The starting design was a 92-residue minibinder, and its target was a yippee-like protein from the Chlorella clade.

Target: MGRLFIEFVDEDVGAKYICRCGCDIASERCLLWEGYMGSATPAFLFRTAVNLEPSGPKRQEVLSTGRYTLSDVRCRTCCTKLGWKYLAAESAAEKYKENAVLLQQGALQRINNLAVRPVASRPGAAPHAGAAPQLST

Starting design: QEEGEEGYSEEELEEIKQEAAEIVRRFFEEKGLPPFDFEAIAKKYNSIGDLFAALHDLLLDQPDYVSDEELREFRREMREFLDEKMPNYRPQ

Predicted starting complex, target first:
């Protein structure tokens, strides 16, 4: 019964990703990479996520980019296995993955409830955003 | 099969980092974001992964002006750049 400590992703700052059961998992703002990440199935690499818990023992694996210590992770609410967490990366080039999670895209749903703010209010913003279309061939 | 950064020399990686910095500089300029010293930022990080994570964090320091569509655009541009310059790189 780990559901008493369910965290929520703040919808006011961006889209979010939820487990198919409805549990909040990650903010769009934490998404570093998406697509095929050396696997046969599409994945998301999130810098951080919420409401995940370990689903099995730590293990070491040699992947295409080097040796890692991994832990499978599951949704805290429904216990569905979603992917893994990088606990350690041996290669210096891959250290940025430490504490990030790699989650299967098919296990998540994207929710976009954010009210859109005008982007042209920045000082020095490029003038062609939202302007008349440019002529082209 | 070399699917990480190990398949590239230090000179190649530095050149790739500086090219990435130029792309990010143009992205910031086009979006009206502050003109950071992206060349210096690129030299600070020893790996492409660390650099992109740092540039992602810098972009998020602009929360009032960065939309979800701009974040998706940034990721797409960086992905396309890596596919061109580092075709063997697969971040898994």
């Amino acid at each position: 019964m780990g559901r008493l400590f369910i965290e929520f992703v703040d919808e006011d700052v961006g889209a979010k990703y939820i487990c198919r059961c409805g549990c909040d998992i990650a903010s769009e703002r934490c998404l570093l990479w998406e697509g095929y990440m050396g696997s046969a199935t599409p994945a998301f690499l999130f810098r951080t996520a919420v409401n995940l818990e370990p689903s099995g023992p730590k293990r070491q694996e040699v992947l295409s980019t080097g040796r890692y210590t991994l832990s499978d992770v599951r949704c805290r609410t429904c216990c569905t296995k979603l992917g893994w967490k990088y606990l350690a990366a041996e290669s210096a080039a891959e250290k940025y993955k430490e504490n990030a999670v790699l989650l299967q895209q098919g296990a998540l749903q994207r929710i976009n409830n954010l009210a859109v703010r005008p982007v042209a209010s920045r000082p020095g913003a490029a003038p062609h955003a939202g302007a008349a279309p440019q002529l082209s061939t | 099969q070399e699917e990480g950064e190990e398949g590239y020399s230090e000179e190649e990686l530095e050149e790739i980092k500086q090219e990435a910095a130029e792309i990010v500089r143009r992205f910031f300029e086009e979006k009206g974001l502050p003109p950071f010293d992206f060349e210096a930022i690129a030299k600070k990080y020893n790996s492409i992964g660390d650099l992109f994570a740092a540039l992602h964090d810098l972009l998020l320091d602009q929360p009032d002006y960065v939309s979800d569509e701009e974040l998706r655009e940034f990721r797409r541009e960086m992905r396309e750049f890596l596919d061109e310059k580092m075709p063997n790189y697969r971040p898994q």

Every structure and binding outcome here came from computation rather than measurement.

The binder sat mainly on its third and fourth helices. Along the third, Phe52 rested on the target's Trp33, Ala53 on its Tyr96, and Asp57 paired with its Arg47. From the fourth, Arg75 formed salt bridges to the target's Glu28 and Glu34, while the C-terminal tail lay near target Met37 and Leu63. Each variant changed the binder and was compared with the baseline, the best design up to that point.

## Variant 1: E3Y and S67W

Both changes fell in loops, where Glu3 had grazed the target's Thr65 and Ser67 its Val119. The pair was predicted to be neutral and was not kept. Tyr3 settled against target Ser64, but Trp67 only brushed Arg117, and salt bridges elsewhere were both gained and lost. These peripheral sites apparently offered large rings little to bury against.

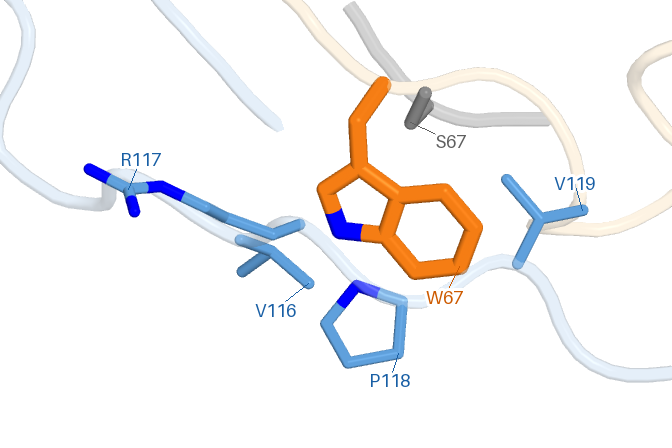
S67W beside target Val116, Arg117, Pro118 and Val119, with the old side chain gray, the new one orange and the target's residues blue. Here and below, any dashes link polar atoms that lie close in one sampled model; the text goes by what most predictions agree on, which may be fewer bonds.

## Variant 2: L82Q

Leu82, in the fourth helix, had leaned on the target's Trp33. With glutamine there, computed binding went down. No reliable placement emerged, but a polar amide probably suited this hydrophobic spot less well than leucine.

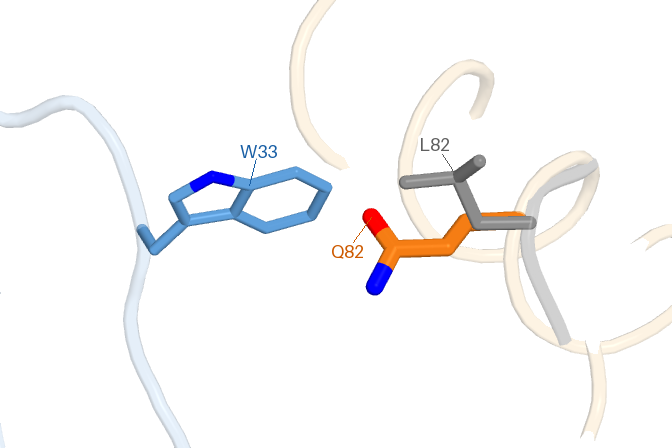
L82Q near target Trp33, with the two designs superimposed.

## Variant 3: L33V

The binder's Leu33, in a loop, had rested against the target's Arg122. Valine underperformed in silico. The complex could not be modelled with confidence; the shorter side chain may have fallen short of the arginine or supported its own loop less well.

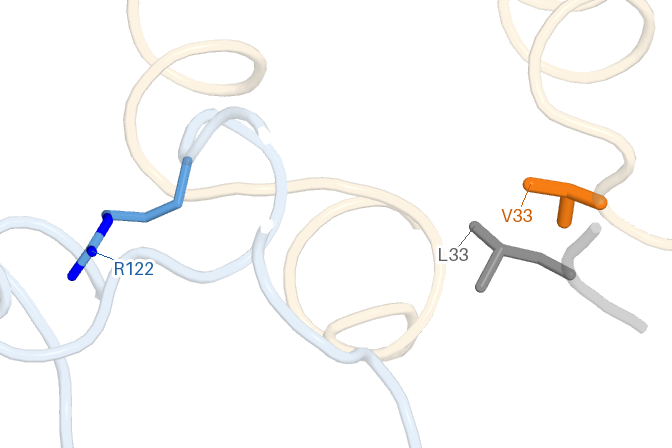
L33V beside target Arg122.

## Variant 4: A53W and Y65L

Ala53, in the third helix, had sat against the target's Tyr96, while the loop residue Tyr65 skimmed target Val119 and Arg122. Together the changes were predicted to be severely damaging, and the binder's position became uncertain. Tryptophan may have overfilled the alanine's space, though the loop change could also have contributed.

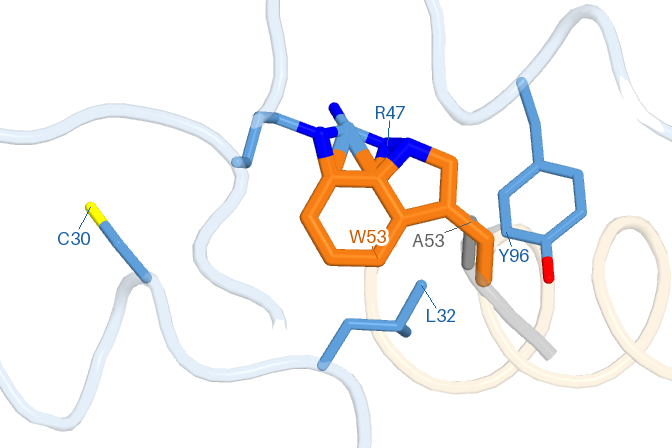
A53W among target Cys30, Leu32, Arg47 and Tyr96.

## Variant 5: G49M and Q92D

Gly49, in the third helix, had hardly reached the target's Tyr96. The terminal Gln92 had lain against target Met37, Gly38, Leu63 and Trp84, its backbone hydrogen-bonding to Thr65, Tyr68 and Lys97. Computed binding went up, and this variant became the baseline.

Met49 now lay against target Trp33 and Tyr96, while Asp92 hydrogen-bonded to Ser64 and Thr65. The binder's Pro91 also gained a backbone bond to target Tyr36. Methionine plausibly filled a gap beside the aromatic rings, and aspartate suited the hydroxyl-rich loop, but their shares could not be separated.

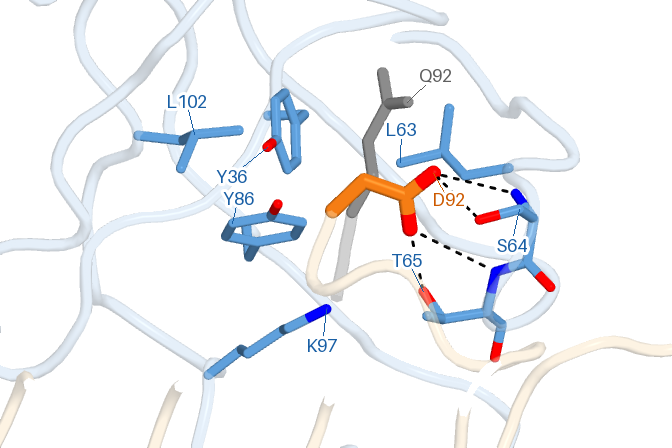
Q92D among target Tyr36, Leu63, Ser64, Thr65, Tyr86, Lys97 and Leu102.

## Variant 6: L60W and E69F

Leu60, in the third helix, had pressed on the target's Arg29; Glu69, in the fourth, had no lasting contact. This variant underperformed badly in silico and gave no dependable pose. An indole may have been too bulky beside Arg29, or exposing a phenylalanine may have been costly.

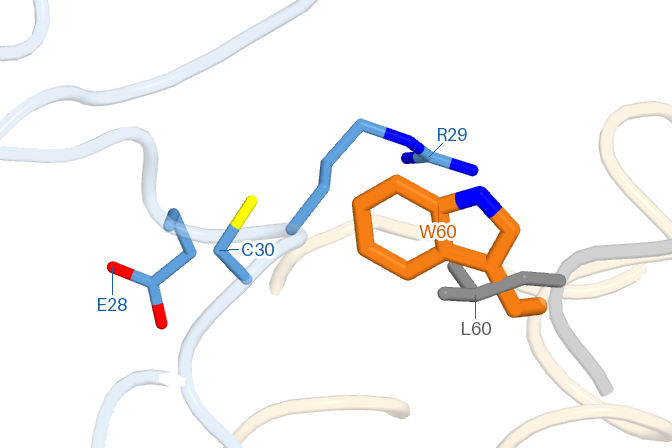
L60W near target Glu28, Arg29 and Cys30, with the two designs superimposed.

## Variant 7: G4Y and R75W

Gly4, in the N-terminal loop, had no steady partner. Arg75, in the fourth helix, had paired with the target's Glu28 and both touched and hydrogen-bonded to its Leu31. Computed binding fell sharply, leaving the binding mode unresolved. Tryptophan cannot form that salt bridge, which made position 75 the likelier cause.

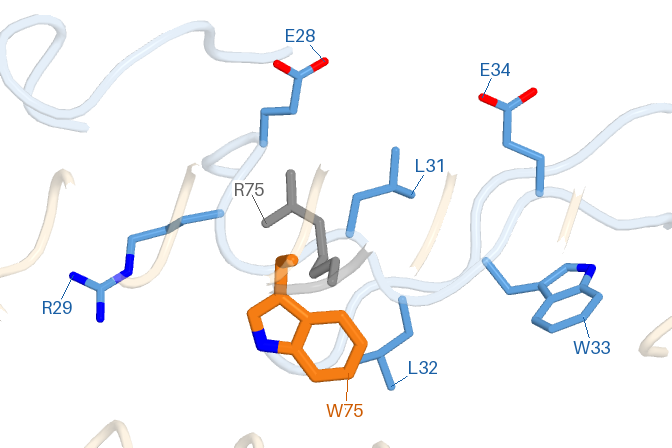
R75W beside target Glu28, Arg29 and Leu31 through Glu34.

## Variant 8: E29M and E77P

Neither Glu29, in the binder's first helix, nor Glu77, in its fourth, had made steady contact with the target. The combination was predicted to be deleterious. The new residues made none either, so contacts did not explain the result. Proline, lacking a backbone amide hydrogen, may have distorted the fourth helix.

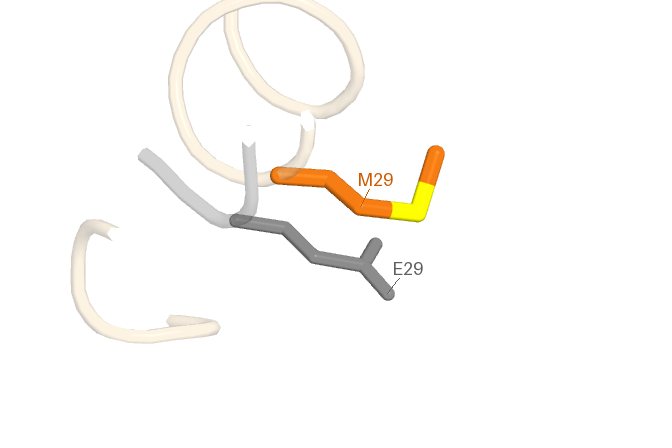
E29M, with no target residue close enough to be drawn.

## Variant 9: E5K and A53E

Glu5, in the N-terminal loop, had rested on the target's Ala93, and Ala53 on its Tyr96. These changes sent computed binding steeply down. Without a trustworthy pose the cause stayed open, but a longer, charged side chain at 53 may have been hard to bury against the ring.

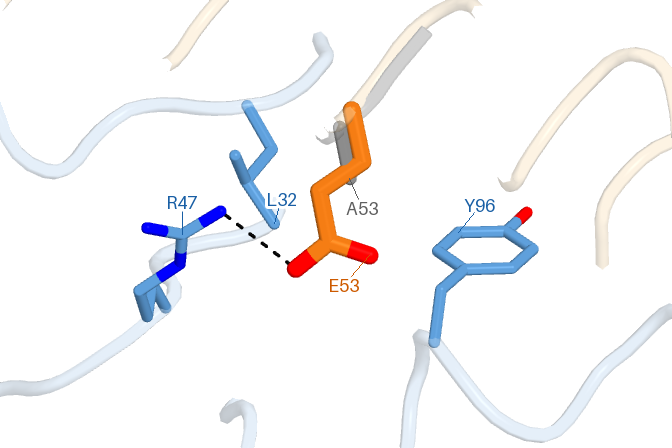
A53E among target Leu32, Arg47 and Tyr96.

## Variant 10: A53H and D68R

Ala53 had lain on the target's Tyr96, while Asp68, in the fourth helix, hydrogen-bonded to the backbone of target Ala15. The pair was predicted to be highly deleterious, and no clear arrangement was found. Histidine may have crowded its site, while arginine would have put positive charge near the target's Arg29 and Arg110.

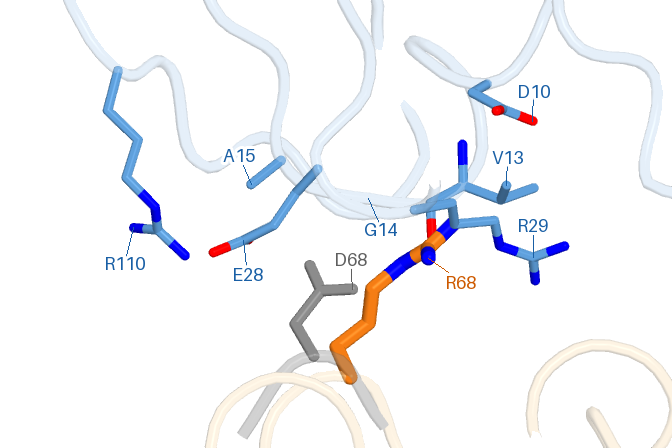
D68R near target Asp10, Val13, Gly14, Ala15, Glu28, Arg29 and Arg110.

## Variant 11: R90E and P91L

In the tail, Arg90 had leaned on the target's Tyr36 and hydrogen-bonded to Ser39 and Ser64. Pro91 had touched target Trp33 and bonded backbone to backbone with Tyr36. The variant outperformed the baseline in silico and replaced it.

Leu91 kept both of proline's interactions, whereas Glu90 only brushed target Ser64 and Thr65. The binder's Asp92 gained a salt bridge to target Lys97, although Leu82 left Trp33. A more flexible, more acidic tail may have seated better; neither change was tried alone.

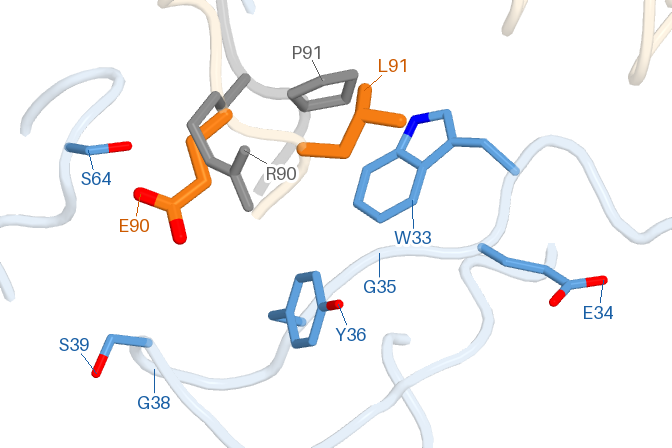
P91L and R90E near target Trp33 through Tyr36, Gly38, Ser39 and Ser64.

## Variant 12: I41F and M49K

Ile41, in the second helix, had no regular target contact, and Met49 had rested on the target's Tyr96. Computed binding dropped a long way, with no convincing pose. Lysine may have brought charge into a hydrophobic contact, or phenylalanine may have disturbed the binder's own packing.

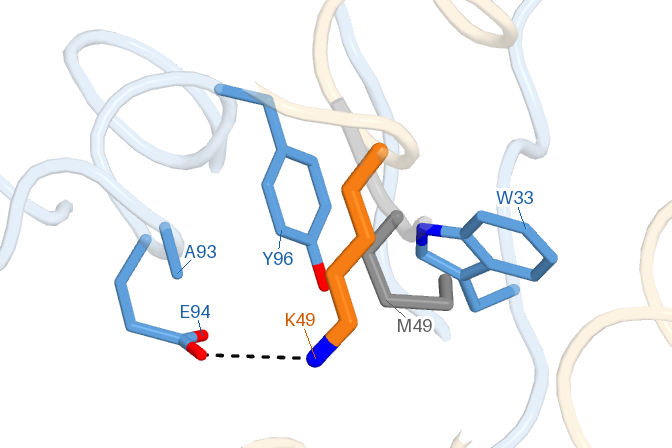
M49K near target Trp33, Ala93, Glu94 and Tyr96.

## Variant 13: P63K

Pro63, in the loop between the third and fourth helices, had no consistent partner on the target. Lysine there was predicted to be very damaging. It paired with target Asp12 and made a backbone bond to Arg117, but also approached the like-charged Arg29. The binder shifted, and its His56 lost a hydrogen bond to target Leu31. Proline may have been holding the loop in a useful shape.

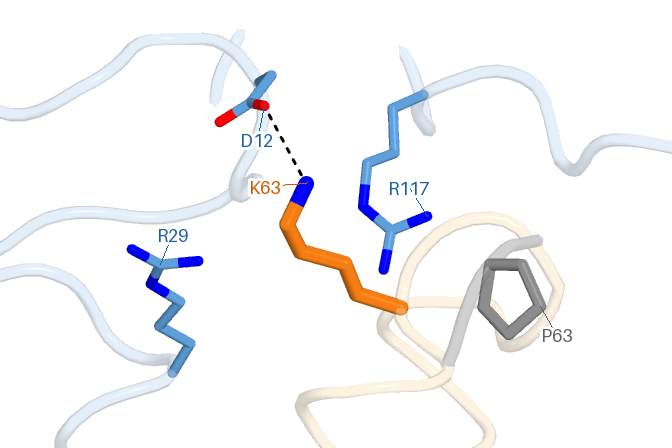
P63K near target Asp12, Arg29 and Arg117, with the two designs superimposed.

## Variant 14: R75N and R79I

In the fourth helix, Arg75 had paired with the target's Glu28 and lain along Leu31 and Leu32, while Arg79 just reached Glu34. In silico, the variant underperformed by a wide margin. Asn75 hydrogen-bonded to the backbone of both leucines and Ile79 met target Trp33, but the pose moved. As with R75W, losing the Glu28 salt bridge was a plausible cause.

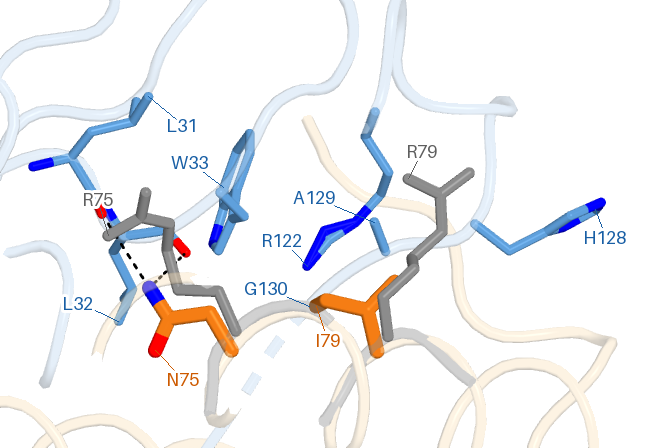
R75N and R79I near target Leu31, Leu32, Trp33 and Arg122, with the two designs superimposed.

## Variant 15: L60F and Y65A

Leu60 had rested on the target's Arg29, and the loop residue Tyr65 on its Val13. Computed binding declined. Phe60 touched both Arg29 and Cys30 of the target, while Ala65 lost steady contact. That loss may have outweighed any gain, or a ring may have fitted poorly at 60, as L60W had also suggested.

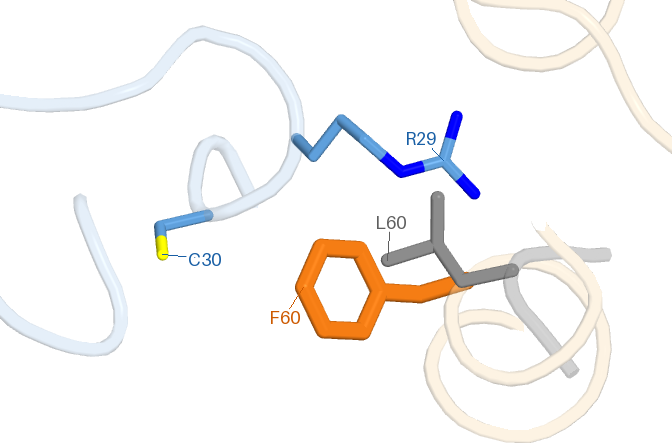
L60F beside target Arg29 and Cys30.

## Variant 16: D50L and E90D

Asp50, in the third helix, had lightly touched the target's Ala93 and Tyr96, and Glu90, in the tail, its Ser64 and Thr65. The two changes were predicted to be strongly deleterious. Leu50 lay against Tyr96 and Asp90 stayed marginal, but the binder moved and its Ser47 lost a hydrogen bond to target Ala93. Leucine may have pushed the helix out of position.

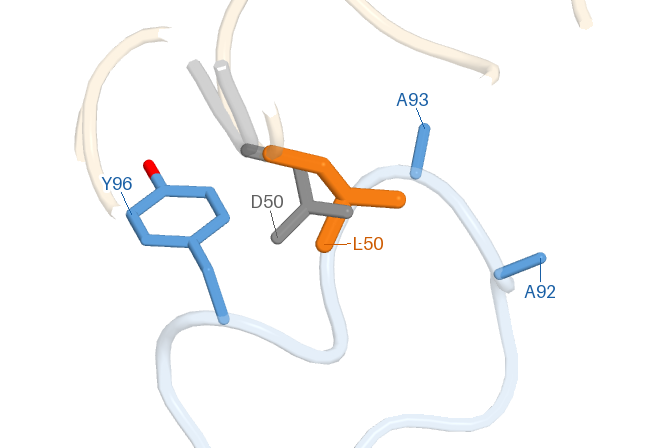
D50L near target Ala92, Ala93 and Tyr96.

## Variant 17: A53V

Ala53 had sat against the target's Tyr96, with a backbone hydrogen bond to Arg47. Valine was predicted to be advantageous and was carried forward. It kept the Tyr96 contact, and farther away the binder's Asp68 and Arg72 settled against target Gly14 and Arg110, respectively. A slightly larger nonpolar side chain probably filled the space without crowding it.

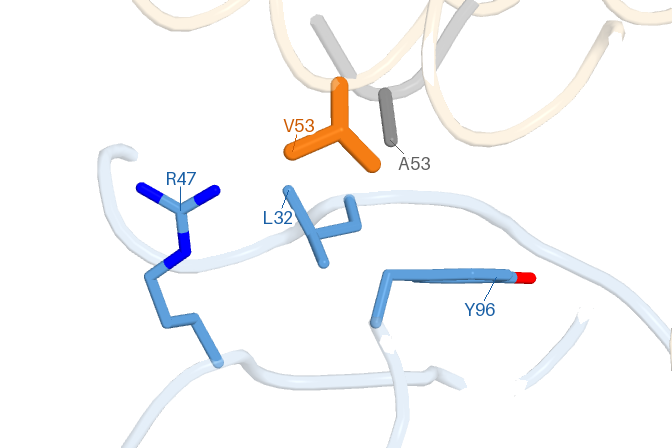
A53V among target Leu32, Arg47 and Tyr96.

## Variant 18: E6S and V53Y

Glu6, in the N-terminal loop, had grazed the target's Ser91, and Val53 had rested on its Tyr96. Computed binding went down heavily, and the binder could not be placed reliably. Tyrosine was probably too large, in line with tryptophan, glutamate and histidine here, although each came with a second change.

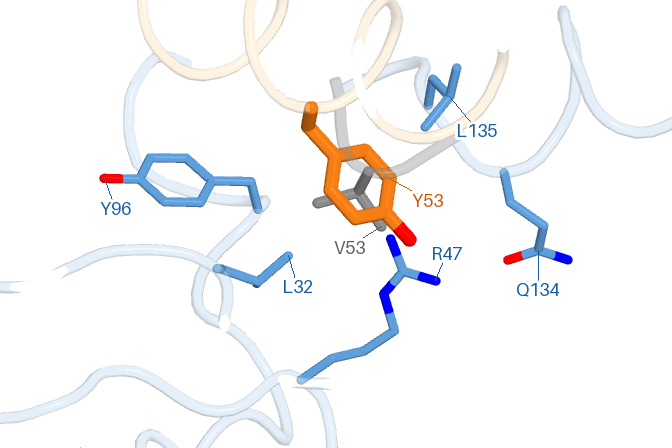
V53Y near target Leu32, Arg47, Tyr96, Gln134 and Leu135.

## What the predictions favored

The best design was variant 17, which carried G49M, A53V, R90E, P91L and Q92D. Its interface was modelled with confidence, and it far outperformed the start in silico.

Final design: QEEGEEGYSEEELEEIKQEAAEIVRRFFEEKGLPPFDFEAIAKKYNSIMDLFVALHDLLLDQPDYVSDEELREFRREMREFLDEKMPNYELD

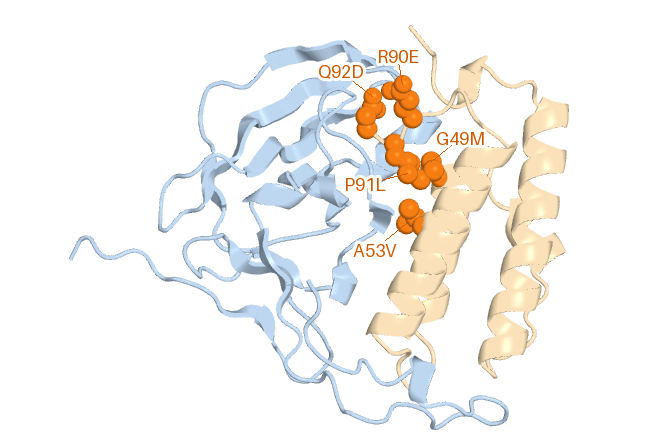
The whole final complex, with the target pale blue, the binder pale orange and side chains that differ from the start as orange spheres.

Against the target's Tyr96, the predictions favored nonpolar side chains: methionine at binder position 49 and a compact valine at 53. In the tail they favored Leu91 on target Trp33, between the acidic Glu90 and Asp92, with Asp92 reaching target Ser64, Thr65 and Lys97. They also supported keeping the binder's Arg75 paired with target Glu28, Leu60 on Arg29, Asp68 by the Ala15 backbone and Leu33 on Arg122, along with Pro63 and Leu82.

They disfavored large or charged residues at 53, lysine at 49, rings at 60, leucine at 50 and proline within the fourth helix, though each of those lessons rested on paired changes. Above all, they disfavored new contacts that came at the price of shifting the binder's pose.